Reading the interface between a minibinder and FlgN

The starting design is a 68-residue minibinder that lays two helices against the helices of its target, the flagellar protein FlgN from Bacillota.

Target sequence: MTFNEELVKILKEELNILYILKELTYEKTDIIINNEVEKLEKISKREEELINKMGIAEENRLQLMDSWGVDMKTPLIQVIEKVPKGKEELIELKDELASSLDDIRGRNNINNELIKDNLQWLDFNMNLISNIQTPTTYGKKDKETGPNSSLFDRKV

Starting design: MSPRERARRLLRRAREFEPAYRVFARRQALILGFDPDDPEVMEEIGRQARSFLIDYIYLAVLAEFGLS

The binder's first helix sets F24 among the target's hydrophobic L18, L21, I51, M54 and L101. On the second helix, D55 pairs with target K28, Y56 meets target S44 and E48, and Y58 and L59 rest against target L40. All structures and outcomes here are computed predictions, with no affinity measured. Each round makes one or more swaps in the working design, the best one so far.

If G33V and F52Y were the only differences from the starting design, would binding remain the same? No, it is predicted to fall sharply. Binder G33, in a loop, only grazes target P75, and binder F52 only grazes target N108. The variant cannot be placed reliably on the target, so its contacts offer no explanation, and neither swap can be blamed alone.

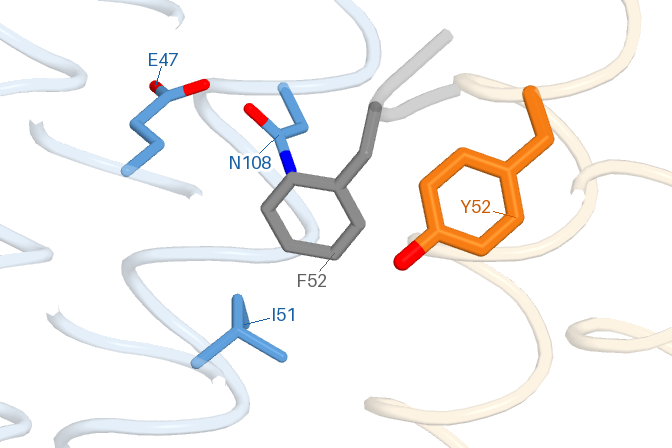
F52Y near target E47, I51 and N108, with the variant laid onto the earlier pose, the old side chain gray, the new one orange and target residues blue. The close-ups each come from a single predicted structure, whose polar contacts are dashed; the description keeps to bonds found in a majority of the models.

True or false: the V61F variant and the working design bind about equally? False; the variant is predicted to bind worse. On the binder's second helix, V61 rests against target L119, while phenylalanine reaches both L119 and L122. The added contact brings no benefit, perhaps because a rigid ring fits this spot less comfortably than a compact valine.

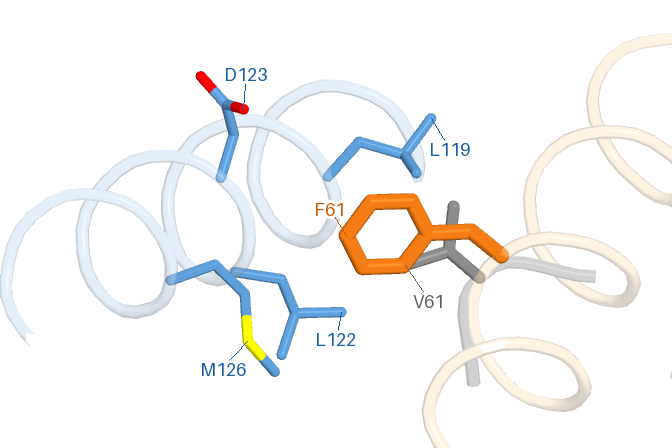
V61F beside target L119, L122 and M126.

Is Q48R likely to make the binder stickier? No, it is expected to be far less sticky. Binder Q48, on the second helix, lightly brushes target R105 and N109. The variant has no dependable pose, but a positive charge placed so near target R105 plausibly causes repulsion.

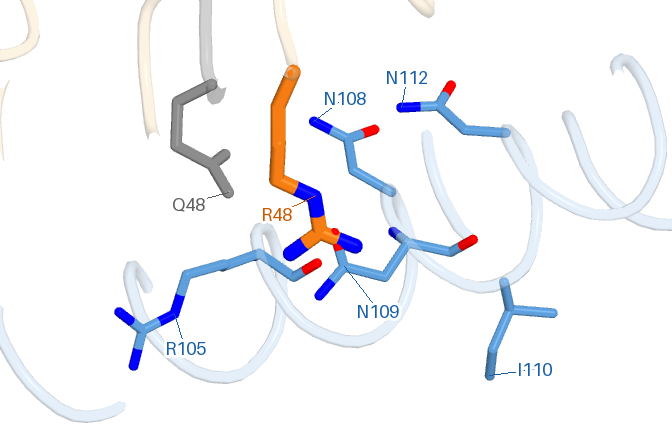
Q48R laid onto the earlier pose, near target R105, N109 and N112.

Should we expect D55L to leave binding intact, or change it? The prediction is a change for the worse. Binder D55 forms a salt bridge with target K28 and a hydrogen bond with S44, although it lies near the target's like-charged E47. Leucine trades these for hydrophobic contact with target L40 and I115. Other contacts rearrange: binder F52 gains target I51, for example, while binder S51 loses its backbone hydrogen bond to target N112. The polar pairings seem worth more than the new packing.

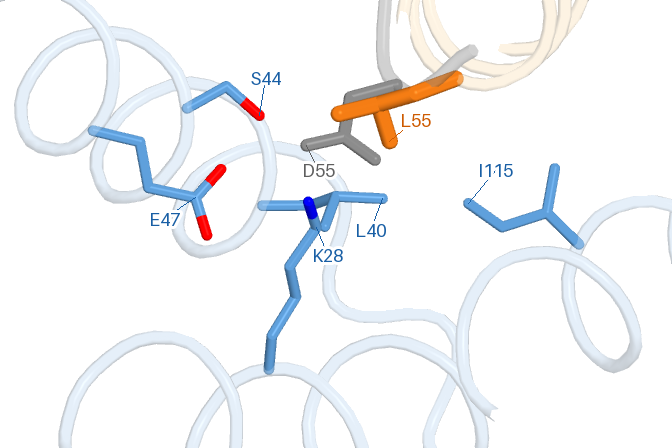
D55L among target K28, L40, S44, E47 and I115.

If V61W were the only difference, would binding remain the same? No, modelled binding drops steeply. Tryptophan extends valine's contact with target L119 to L122 and M126, and binder Y58 gains a hydrogen bond to target N35. These gains do not explain the loss, though the decline from valine to phenylalanine to tryptophan suggests that bulk is costly here.

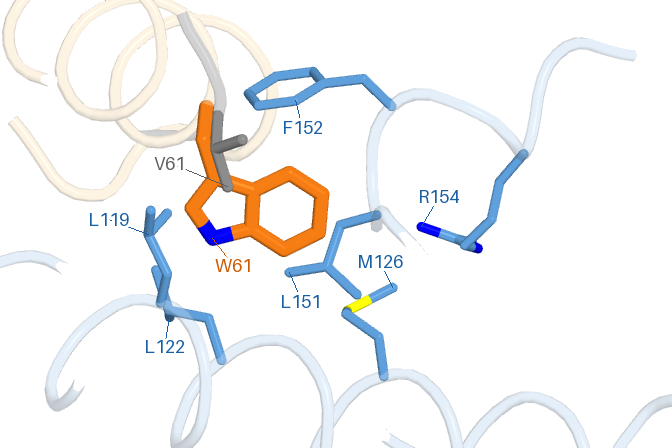
V61W beside target L119, L122, M126 and F152.

Is it true that a variant with E44R and L59Y binds about as well as the working design? No, it is predicted to bind much worse. On the binder's second helix, E44 has no lasting partner, while L59 leans on target L40 and E41. No convincing complex emerges for the variant, and the charge reversal, the larger ring or both could be responsible.

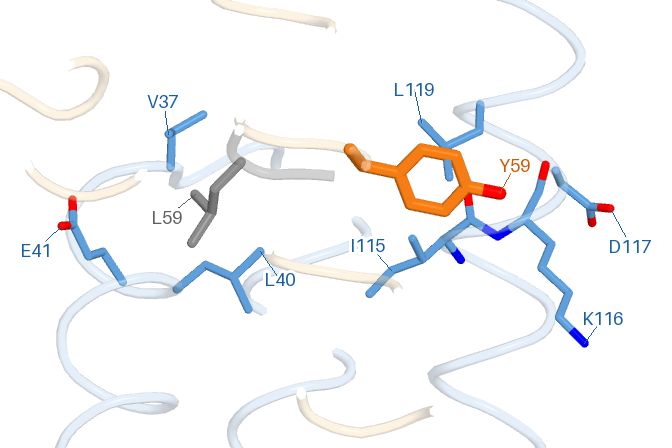
L59Y laid onto the earlier pose, near target V37, L40 and E41.

Is L59K likely to make the binder stickier? No, the prediction is much weaker binding. Lysine might look like a partner for target E41, but the variant finds no reliable placement. Leucine's hydrophobic fit against target L40 probably matters more, a reading that also suits the earlier tyrosine variant.

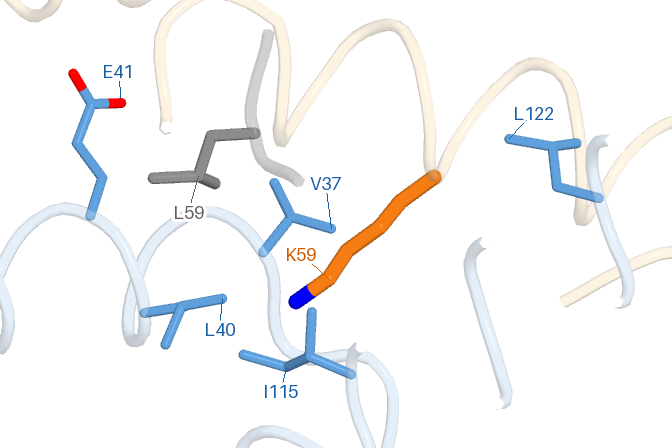
L59K laid onto the earlier pose, near target V37, L40 and E41.

Should we expect Y58I to preserve binding, or change it? Predicted binding changes greatly for the worse. Binder Y58 nestles among target L40, I115, N118 and L119 and hydrogen-bonds to N118. With isoleucine, the binder's position becomes uncertain. Hydrophobicity alone apparently cannot replace tyrosine's reach, flat ring and hydroxyl.

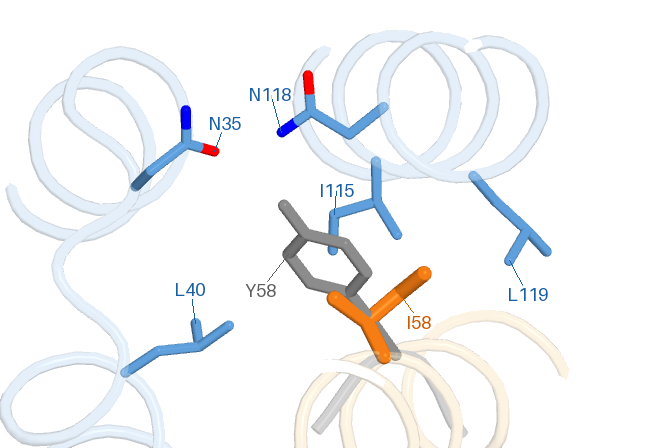
Y58I with target L40, I115, N118 and L119.

If D37H and Y58R were the only differences, would binding hold steady? No, it is computed to decrease sharply. In the binder's loop, histidine gives up D37's salt bridge with target K73. Arginine at binder position 58 still touches target I115 and N118 and hydrogen-bonds to N35, but loses L40, L119 and the hydrogen bond to N118. Binder S51 and D55 lose hydrogen bonds too. A charged chain seems a poor substitute for the ring, although the two swaps' effects cannot be separated.

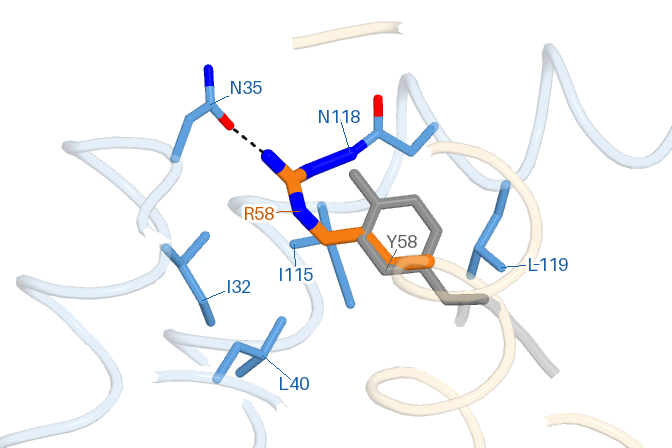
Y58R among target N35, L40, I115, N118 and L119.

True or false: the F65A variant and the working design bind about equally? False; the variant is predicted to bind better, and it becomes the working design. Near the end of the binder's second helix, F65 lies against target M126, which alanine scarcely reaches. Reduced contact does not itself explain the gain. Alanine may favor the helix, or it may remove bulk that fits awkwardly.

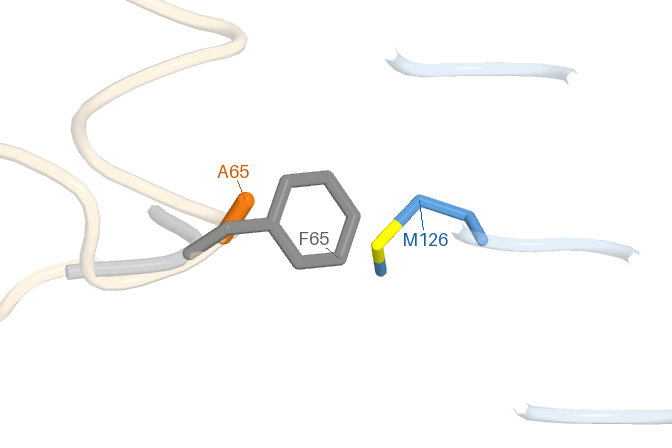
F65A beside target M126.

With F65A carried forward, are G33M and Q48Y likely to make the binder stickier? No, it is expected to be far less sticky. Binder G33 skims target P75, binder Q48 now rests against target R105, and the variant has no trustworthy pose. Losing a flexible loop glycine could hurt, as could replacing the glutamine with something larger, but this round cannot tell them apart.

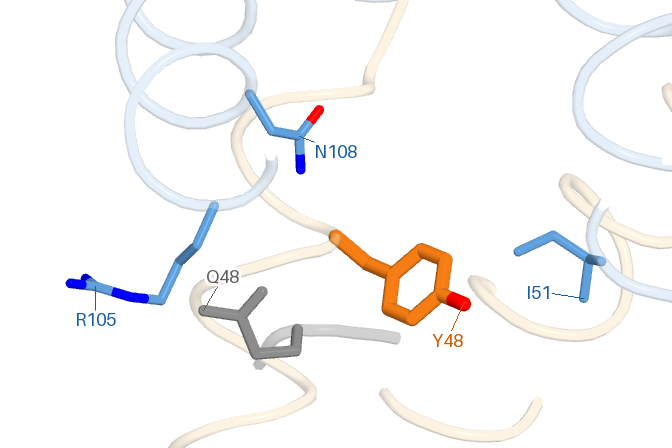
Q48Y laid onto the earlier pose, near target I51, R105 and N108.

Should we expect Y58T to leave binding intact? No, modelled binding becomes much worse. The short threonine hardly reaches target L40, I115 and L119, and the hydrogen bond to target N118 is gone. The binder shifts, and R27 on its first helix loses salt bridges with target E14 and E58. Together with the isoleucine and arginine variants, this suggests that Y58 anchors the whole pose.

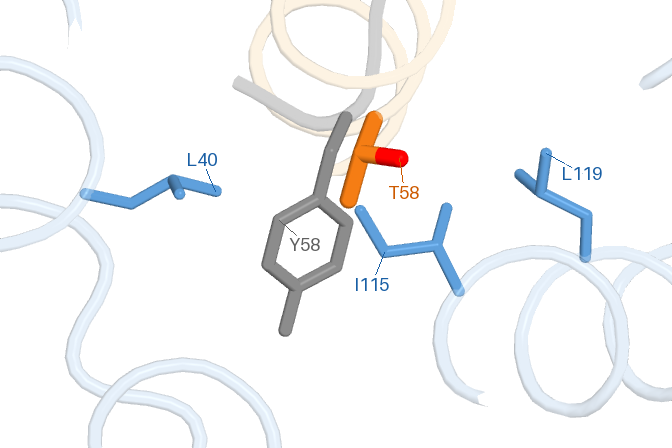
Y58T near target L40, I115 and L119, with the old binder laid onto the new pose.

If F17Y were the only difference, would binding remain the same? Yes, predicted binding is about the same, and the swap is not kept. Either ring on the binder's first helix lies against target E48, and the hydroxyl finds no evident partner. Binder I57 picks up contact with target F152, to no clear benefit.

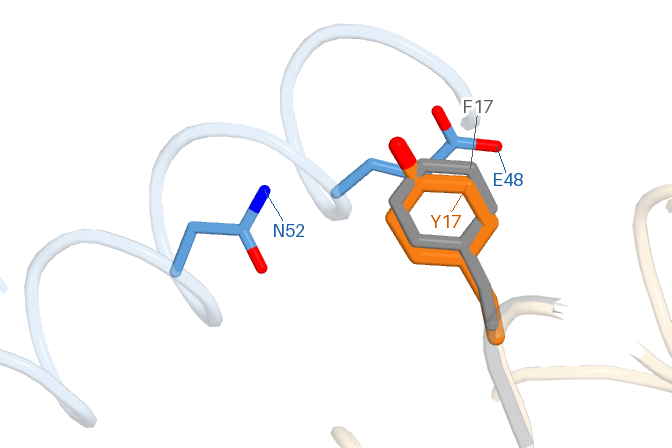
F17Y beside target E48 and N52.

Is it true that the L32M variant and the working design bind about equally? Yes, they are predicted to, so leucine stays. On the binder's first helix, L32 sits against target A98, whereas methionine lightly brushes A98, L101 and D102. This spot seems to tolerate looser contact from a similarly sized hydrophobic side chain.

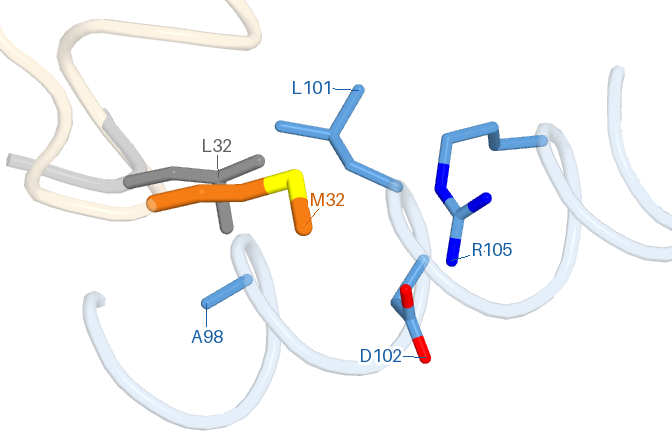
L32M near target A98, L101 and D102.

Are F52M and I54F likely to make the binder stickier? Yes, binding is predicted to improve, and both join the working design. Binder F54 keeps isoleucine's contacts with target I115 and K116 and adds N112 and P147. Binder M52, like the phenylalanine before it, makes only glancing contact, now with target L21, I51 and N108. Nearby, binder S51 gains hydrogen bonds to target N108 and N112. Broader packing and better polar pairing may both help, but the credit belongs to the two swaps together.

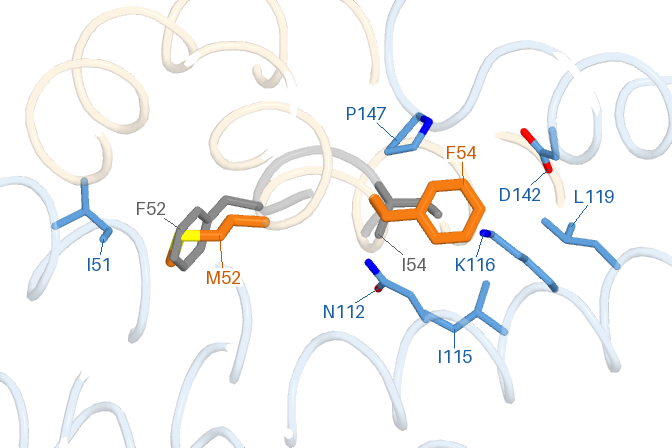
I54F and F52M with target I51, N112, I115, K116 and P147.

Should we expect F17M to leave binding intact, or change it? The prediction is a change for the better, and the swap is kept. Methionine lies against target E48 just as phenylalanine does, so the contacts do not explain the gain. A flexible chain may settle there more easily than either aromatic ring.

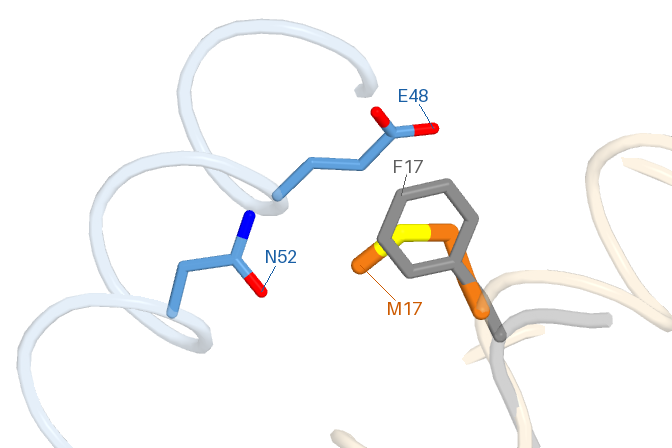
F17M beside target E48 and N52.

The best design of the series carries F17M, F52M, I54F and F65A, and it is predicted to bind far better than the start, with a confidently modelled interface.

Final design: MSPRERARRLLRRAREMEPAYRVFARRQALILGFDPDDPEVMEEIGRQARSMLFDYIYLAVLAEAGLS

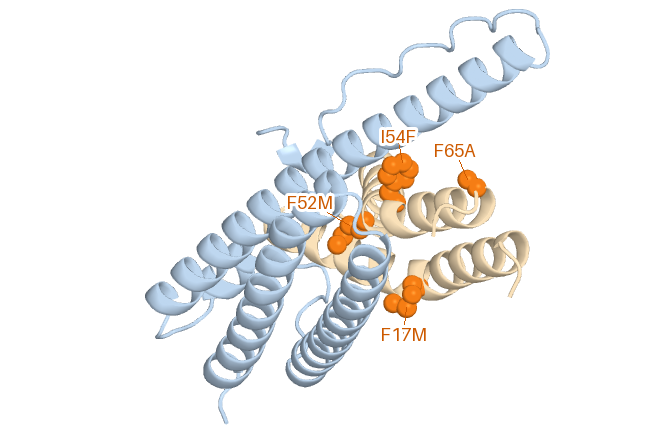
The final complex, with the target pale blue, the binder pale orange and side chains that differ from the start as orange spheres.

What, then, does FlgN want from a binder? The predictions favor a second helix with tyrosine at 58, packed among target L40, I115 and L119 and hydrogen-bonded to N118. Around it they favor aspartate at binder position 55 for target K28 and S44, leucine at 59 for target L40, and a compact valine at 61 for target L119. They also prefer binder M52 and F54 as a pair, a small alanine at 65 and a flexible methionine at 17. On the modelled first helix, F24 and I31 cover hydrophobic target surface while R6, R13 and R27 pair with target glutamates, though no round tests those positions.

The predictions disfavor replacing binder Y58, trading D55's polar bonds for hydrophobic contact, putting aromatic bulk at 61, and adding positive charge at 48 or 59. Binder G33 is best left alone for now, although it is only ever swapped alongside another residue. Above all, they favor a side chain whose size and polarity suit its site over one that simply touches more of the target.